Reading a minibinder's interface with a CpXC domain protein

The target is a CpXC domain-containing protein from Bacteroidia, possibly just one domain of the full protein.

Target sequence: MYSNFICPKCRNALNVDRHVVFIVEKAEGTRGLLLMSAELGDYSIRNNPQIEIEEGERLEFYCPLCQTRLNVHYHPNLVRVLMVDEQDVESQVLFSRIVGQKSTYLIRDGKVEPFGFESSAYLDALM

The starting design is a 94-residue minibinder: DRRRRKYLKLIKYIDDLLADLEEEKKKSKNNKEELRILINVLRSQKGLYKKYFKKYKDDDDEDGEDEAERYQKKFGENLDIIKDQFNVLKKEDN

Predicted starting complex, target first:
Amino acid sequence: MYSNFICPKCRNALNVDRHVVFIVEKAEGTRGLLLMSAELGDYSIRNNPQIEIEEGERLEFYCPLCQTRLNVHYHPNLVRVLMVDEQDVESQVLFSRIVGQKSTYLIRDGKVEPFGFESSAYLDALM
Amino acid sequence: DRRRRKYLKLIKYIDDLLADLEEEKKKSKNNKEELRILINVLRSQKGLYKKYFKKYKDDDDEDGEDEAERYQKKFGENLDIIKDQFNVLKKEDN
């Protein structure tokens, strides 16, 4: 089962089926497409051949449609998107922009639900 | 008018690129799924561009023209990323 993800600015869907699509940028300015799983807690990624991604690398994330920067300015390593369930209930999803960090946070009604092996890394900052 | 001509030209460019992507997807050995994803992203970008054009096409003041031009620039940057990825995938199959 996978979730539907939405850009917080343009509110268009980021999904292509079970893939969530981003434009990413490396520190040296190389840009490309990054595909992440639409299943919360699944940290599989696919990237285009043009961009090589290293574990531990800090990427900038952008909406592939409107190009808004998806950073969370109060958390230096977190990216924010929206998620909508089958009942049209909207939640925030935060995840690490550091390649290989398995930390995801679902925020709904002021409550934080952590996912991933490294989810303790940012939990205090969100509570 | 001039904004409509630019719009139609970009839509034709997108449709031509979509046709090229579809043709390449049919013959691709290793990149069918990646090409399918590019096609879906480009279709979504086309839809967003159409929506923005309709929103701002009748705005005659300077703010409307500035917003349309700013959006068109951003849209062009998105197309460049798709085109670059397409060329890489096409080269890998050849």

The site spans target strands bearing His19, Val21, Ile23, Arg31, Leu33, Leu35 and Arg46, together with nearby loops, including Ala13 to Asp17, Asn48 to Pro49, and Pro64 to Gln67. The binder meets it with helices 2 and 3.

All structures and outcomes here are computed, with each mutation's effect inferred from a predicted complex rather than measured. Each variant is compared with the baseline, the best design up to that point.

Q: Do E33Q and R36W together improve predicted binding?

A: No, they make it worse. On binder helix 2, Glu33 only grazes target His19 and Arg46, while Arg36 forms a salt bridge with target Asp17. Tryptophan cannot supply that positive charge, which may matter, but the variant has no reliable pose to check.

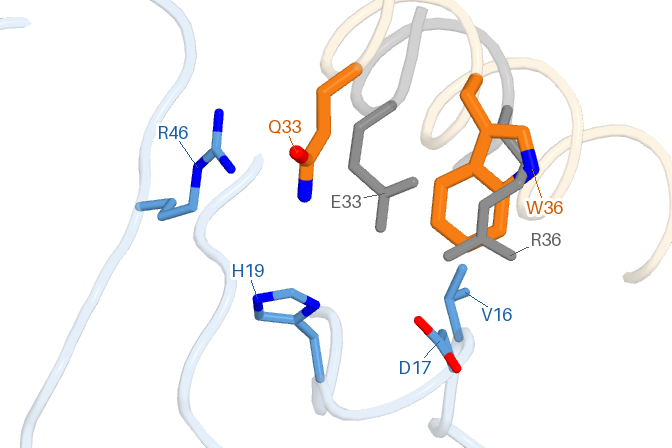
R36W and E33Q near target Asp17, His19 and Arg46, with old side chains in gray, new ones in orange and target residues in blue. Throughout, dashed lines are the polar contacts of just the one model drawn; the text counts only contacts that most of the models share.

Q: Do N78I and Q85I give better predicted affinity than the baseline has?

A: No, far poorer. On binder helix 3, Asn78 hydrogen-bonds to the backbone of target Pro64, and Gln85 to target Asn48. Isoleucine's side chain can make neither bond. The model cannot place this variant with confidence, and either loss could be responsible.

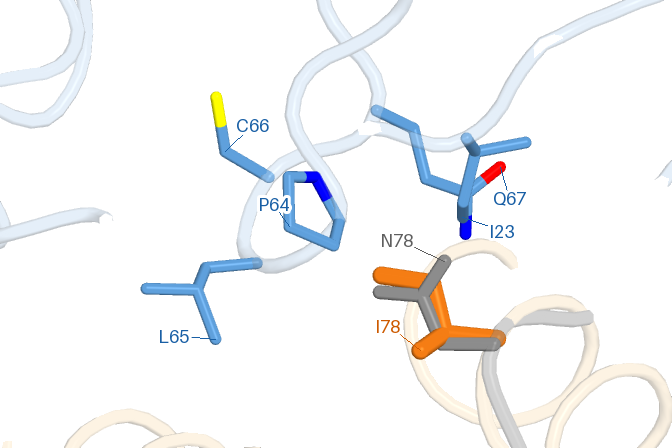
N78I beside target Ile23, Pro64 and Gln67.

Q: What verdict would you give E33I with E34N?

A: Unfavourable; predicted binding goes down. Binder Glu34, on helix 2, forms a salt bridge with target Arg46, and Glu33 lies close by. Neutralizing both removes negative charge beside that arginine, a possible cost, though the new contacts are uncertain.

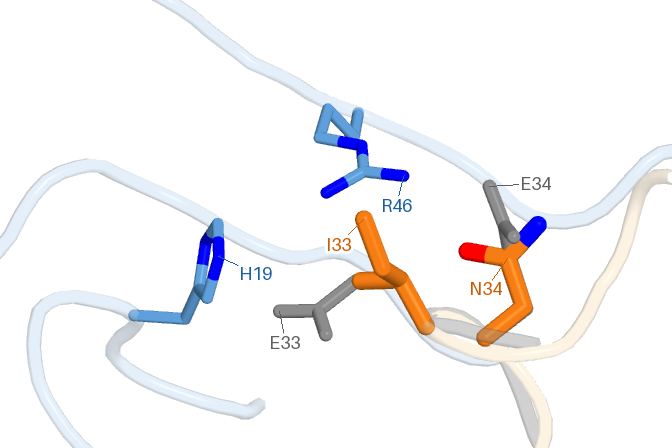
E34N and E33I, laid onto the earlier design's pose, near target His19 and Arg46.

Q: True or false: relative to the baseline, I81N with Q85E is predicted to favor binding.

A: False; it strongly disfavors it. Binder Ile81, on helix 3, packs against target Ile23 and Arg31, and asparagine offers less nonpolar surface. Glutamate adds a charge where binder Gln85 meets target Asn48. No dependable pose emerges, and the two effects cannot be separated here.

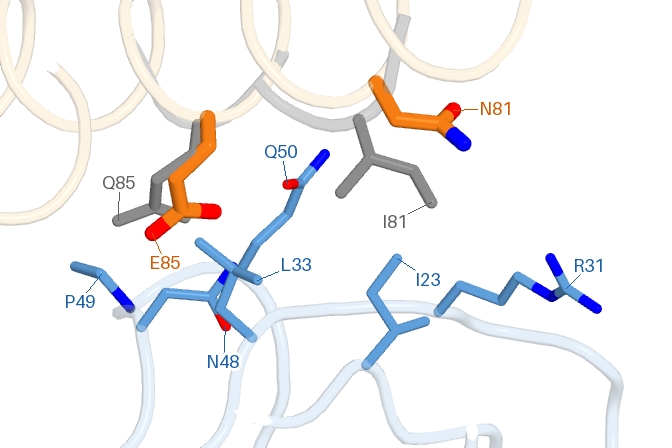
I81N and Q85E, laid onto the earlier design's pose, near target Ile23, Arg31 and Asn48.

Q: Do I37L and E77D weaken or strengthen the binder's modelled grip?

A: They weaken it. Binder Ile37, on helix 2, nestles against target Val16, His19 and Leu35, whereas Glu77 on helix 3 has no lasting contact. Leucine is just as hydrophobic but branches differently, so shape may matter. With two mutations and an unresolved pose, that remains a guess.

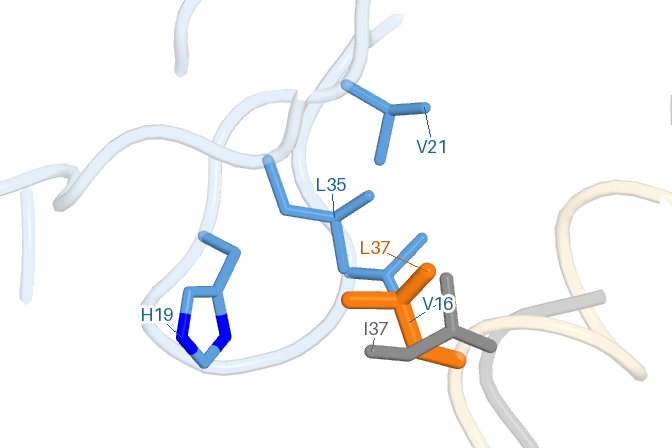
I37L among target Val16, His19, Val21 and Leu35.

Q: Is N78K with E92Y expected to improve binding?

A: No, it makes predicted binding much worse. Lysine puts a long, charged chain where the compact binder Asn78 meets target Pro64 and Gln67. Tyrosine adds bulk where binder Glu92, late in helix 3, rests on target Pro49. Either might fit poorly, but the model settles on no clear arrangement.

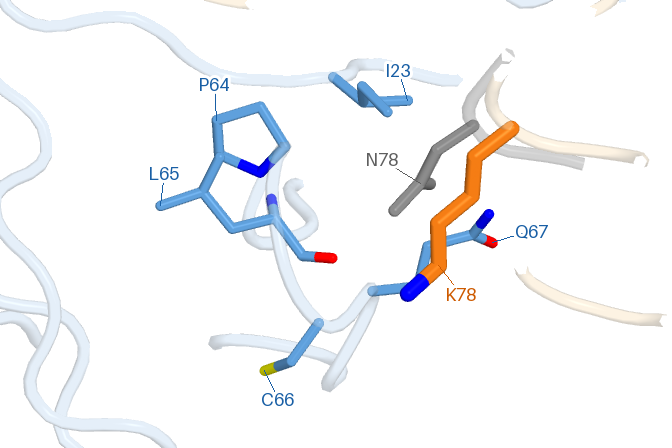
N78K, laid onto the earlier design's pose, near target Ile23, Pro64 and Gln67.

Q: Do E34T and I81W raise predicted affinity above the baseline's?

A: No, affinity is predicted to be poorer. Threonine gives up binder Glu34's salt bridge to target Arg46, and tryptophan at binder position 81 may be too large for the space by target Ile23 and Arg31. The pose is too uncertain to confirm either idea.

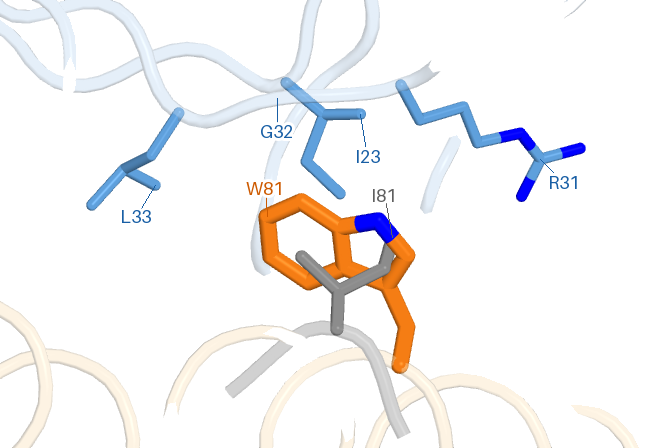
I81W beside target Ile23, Arg31, Gly32 and Leu33.

Q: How would you judge E33K with L38F?

A: Unfavourable; modelled binding falls. Lysine reverses the charge of binder Glu33 near target Arg46, while phenylalanine enlarges binder Leu38, a helix 2 residue that just brushes target Leu33. Repulsion and crowding are both plausible, with no trustworthy pose to distinguish them.

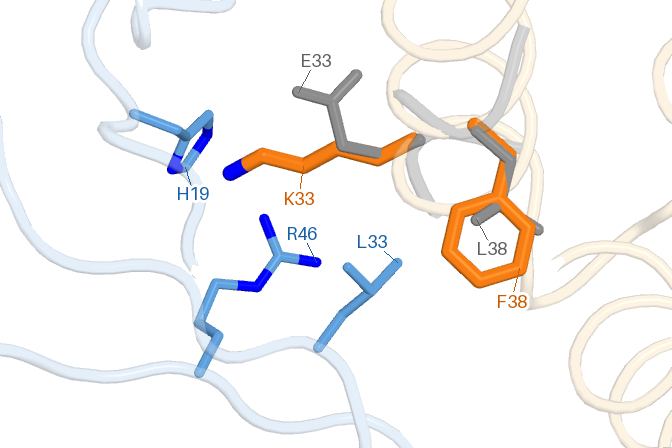
E33K and L38F, laid onto the earlier design's pose, near target His19, Leu33 and Arg46.

Q: True or false: I37V with L89E would favor binding in the model.

A: False; predicted binding drops sharply. Valine shortens binder Ile37 by one carbon, perhaps loosening its fit against target Val16, His19 and Leu35. Binder Leu89 makes no regular target contact, but a charge there could disturb helix 3's packing within the binder. The variant's placement is unresolved.

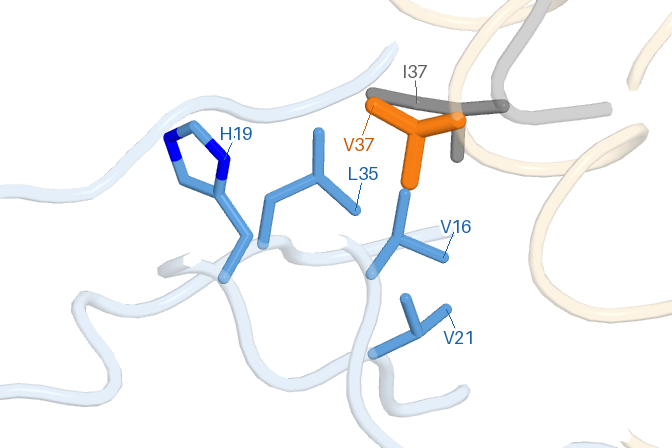
I37V among target Val16, His19, Val21 and Leu35.

Q: Does I81T alone loosen or tighten the predicted grip?

A: It loosens it, and here one mutation is responsible. Threonine keeps the branching of binder Ile81 but is smaller and carries a hydroxyl. The surface by target Ile23 and Arg31 probably prefers a nonpolar partner, although no firm pose shows this directly.

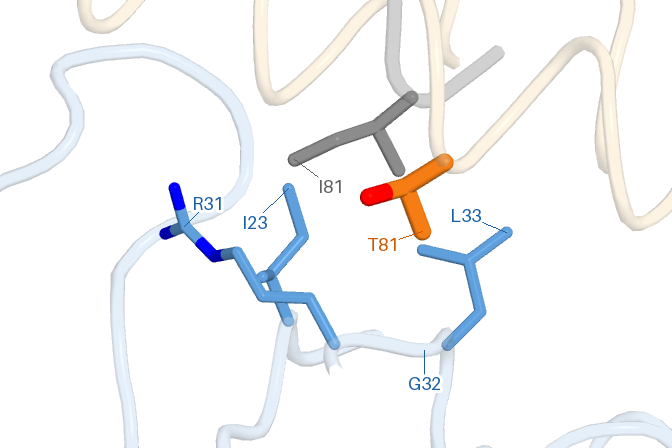
I81T beside target Ile23, Arg31, Gly32 and Leu33.

Q: Do E34Y and S44R improve predicted binding?

A: Yes. Binder Tyr34 trades the salt bridge for packing against target Leu35, Arg46, Asn47 and Asn48, plus a hydrogen bond to the Asn48 backbone. Its broad ring may compensate for the lost charge in a way asparagine and threonine could not.

Further along helix 2, binder Ser44 rested on target Leu65, whereas the longer Arg44 hydrogen-bonds to the backbone of target Ala13 and Asn15. Arginine is well suited to donating such bonds to loop carbonyls. Binder Leu38 also gains packing on target Leu33, while binder Val88 leaves target Pro49. Neither mutation can be credited alone, and both enter the baseline.

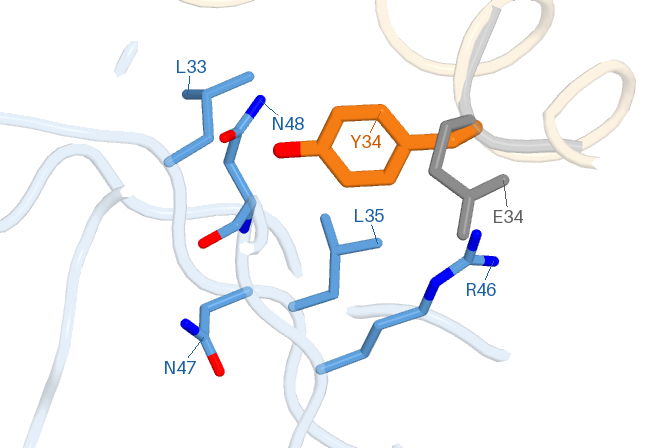
E34Y near target Leu35, Arg46, Asn47 and Asn48.

Q: Do N31D and V41T give better predicted affinity than this baseline?

A: No, poorer. Binder position 31, in a loop, only skims the target near Arg46 before and after. Binder Val41, on helix 2, packs against target Val21, but Thr41 hardly reaches it, suggesting that a hydroxyl suits this nonpolar spot poorly. Binder Tyr34 also loses its backbone hydrogen bond, and binder Lys74 shifts off target Gln67 toward the like-charged target Lys9.

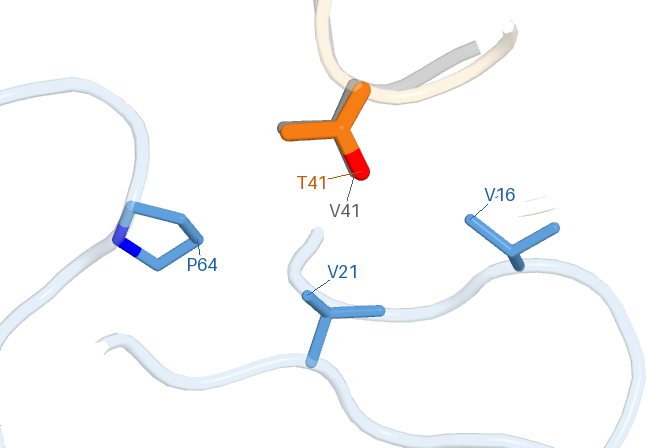
V41T near target Val16, Val21 and Pro64.

Q: What is your verdict on R36L?

A: Unfavourable; predicted binding declines. Binder Arg36's salt bridge to target Asp17 disappears, and leucine finds no stable contact in its place. Binder Glu33 picks up a salt bridge to target Arg46, apparently not enough to compensate. This single mutation supports keeping a positive charge opposite Asp17.

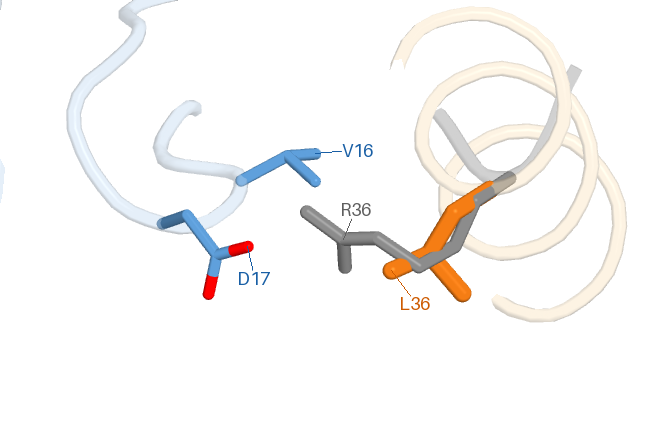
R36L near target Val16 and Asp17.

Q: True or false: I37K is predicted to favor binding over the baseline.

A: False; it disfavors binding by a wide margin. Lysine brings a charge to the largely hydrophobic patch of target Val16, His19 and Leu35 that binder Ile37 covers. Burying that charge is probably costly, and the model no longer finds a convincing pose.

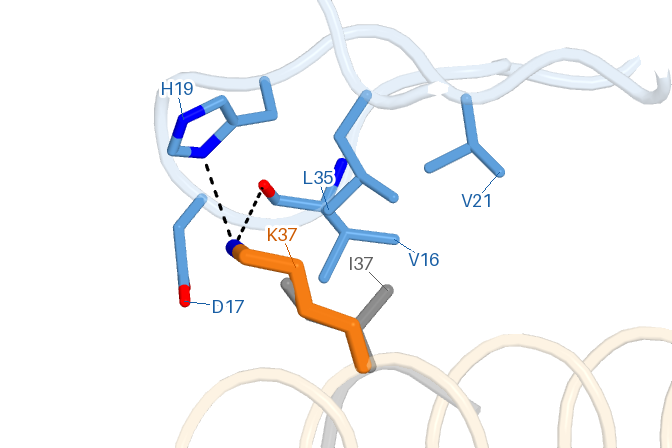
I37K among target Val16, His19, Val21 and Leu35.

Q: Does Q85E by itself weaken or strengthen the modelled grip?

A: It strengthens it. Binder Gln85 in this baseline packs against target Gly32, Leu33 and Asn48. Glu85 stays on Leu33 and Asn48, hydrogen-bonds to Asn48, and adds a bond to the Leu33 backbone, where a carboxylate can accept from the strand's amide. That bond may outweigh binder Tyr34 leaving target Asn48 and binder Leu38 leaving target Leu33.

Q85E joins the baseline. Its earlier poor showing with I81N may therefore reflect the asparagine, although the baseline differed too.

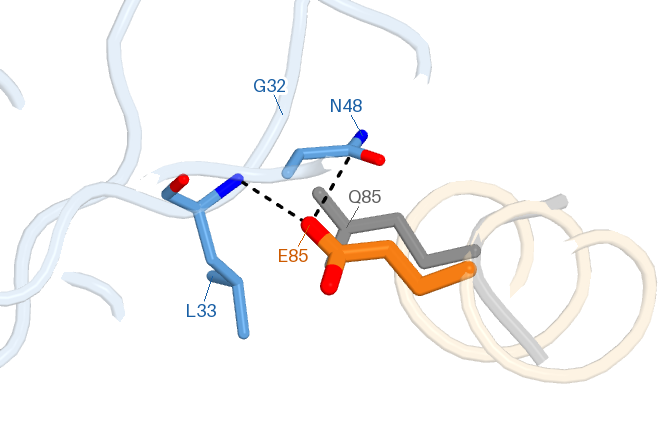
Q85E beside target Gly32, Leu33 and Asn48.

Q: Does K57R improve predicted binding?

A: No, it is roughly neutral. Neither lysine nor arginine at this helix 2 position of the binder keeps any contact with the target, and the charge is unchanged. The baseline retains Lys57.

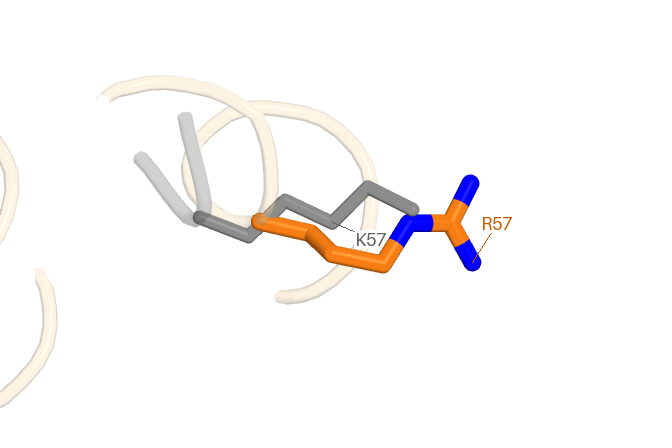
K57R, with no target residue close enough to be drawn.

Q: Do R36H and I37R offer better predicted affinity than the baseline?

A: No, far poorer. Binder His36 loses the salt bridge to target Asp17. Binder Arg37 hydrogen-bonds to target His19 and packs on Leu35 and Arg46, but it gives up Val16 and sits close to Arg46's positive charge. Binder Tyr34 moves from target Leu35 and Arg46 to Asn47 and Asn48, and binder Asn40 loses target Val16. Both mutations probably contribute, given the single substitutions at these positions.

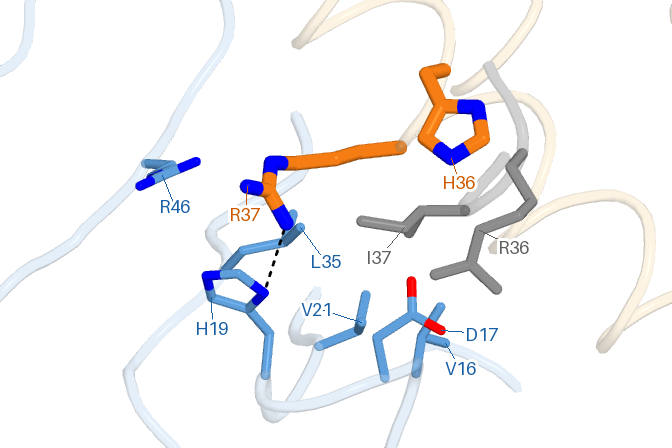
I37R and R36H near target Val16, Asp17, His19, Leu35 and Arg46.

Q: How would you rate K74E with E77R?

A: Neutral; predicted binding is about flat. On binder helix 3, Glu74 escapes Lys74's like-charge encounter with target Lys9 and still packs on target Gln67, but loses a backbone hydrogen bond there. Binder Arg77 brings a positive charge near target Arg31, which Glu77 only grazed. The effects may cancel, and neither mutation is kept.

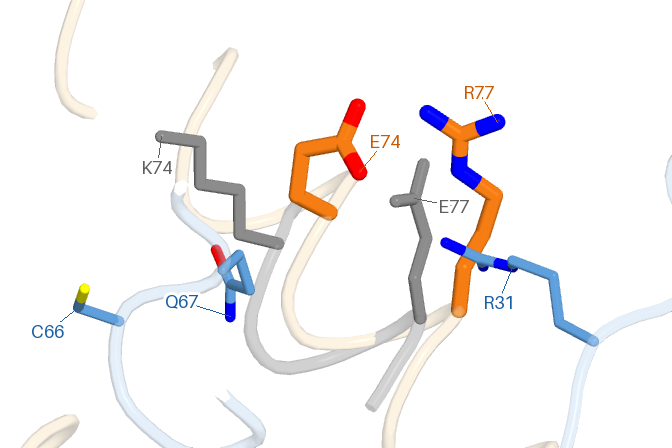
K74E and E77R near target Arg31, Cys66 and Gln67.

Q: True or false: Q45K with I81V is expected to favor binding over the baseline.

A: True. On binder helix 2, Lys45 preserves Gln45's hydrogen bond to the target Pro64 backbone, while adding packing on Leu65 and a hydrogen bond to Gln67. Its long stem and terminal amine seem to suit this loop. Binder Val81 keeps contact with target Arg31 and Gly32 but gives up Ile23 and Leu33; unlike threonine, it remains nonpolar.

Binder Asn78 now packs on target Ile23, and binder Leu48 on target Cys10, while binder Lys74 and Asn78 lose their hydrogen bonds to the Pro64 to Gln67 loop. The gain belongs to the pair, and both are kept.

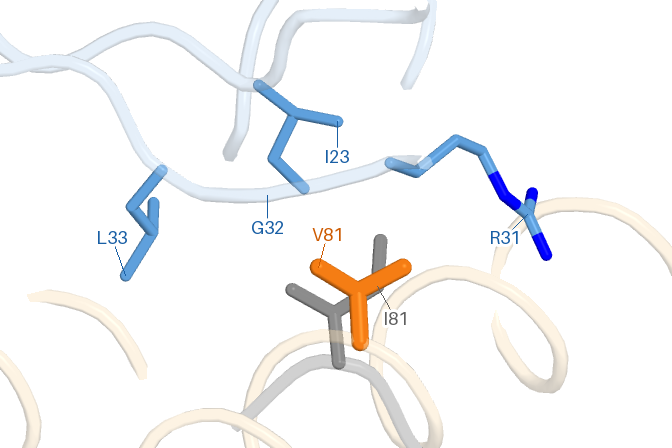
I81V beside target Ile23, Arg31, Gly32 and Leu33.

This variant is the best overall, carrying E34Y, S44R, Q45K, I81V and Q85E. It has a confidently modelled interface and is predicted to bind far better than the starting design.

Final sequence: DRRRRKYLKLIKYIDDLLADLEEEKKKSKNNKEYLRILINVLRRKKGLYKKYFKKYKDDDDEDGEDEAERYQKKFGENLDVIKDEFNVLKKEDN

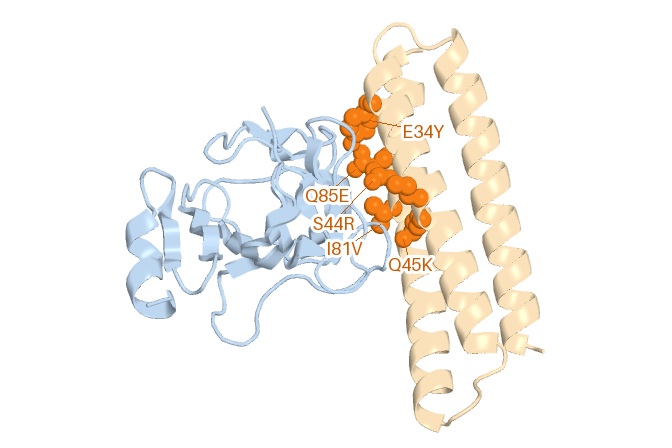
The whole final complex, with the target in pale blue, the binder in pale orange and side chains that differ from the start as orange spheres.

On binder helix 2, the predictions favor a hydrophobic center with polar contacts around it. Ile37 covers target Val16, His19 and Leu35, Val41 meets target Val21, and Arg36 pairs with target Asp17. The favored design also sets the ring of Tyr34 against target Leu35 and Arg46, and uses the long hydrogen-bond donors Arg44 and Lys45 to reach the target loops at Ala13 and Asn15 and at Pro64 and Gln67. Those three were each introduced within a pair, so their individual worth is less certain.

On binder helix 3, the predictions favor a modest nonpolar side chain at position 81, facing target Arg31 and Gly32, and glutamate at 85, bonding to target Asn48 and the Leu33 backbone. Asn78 is worth keeping, though it was only ever replaced alongside another mutation.

The predictions argue most directly against a positive charge at binder position 37, a polar side chain at 81, and losing the arginine at 36. Paired mutations add caution about reshaping Ile37, making position 41 polar, or putting a bulky ring at 81.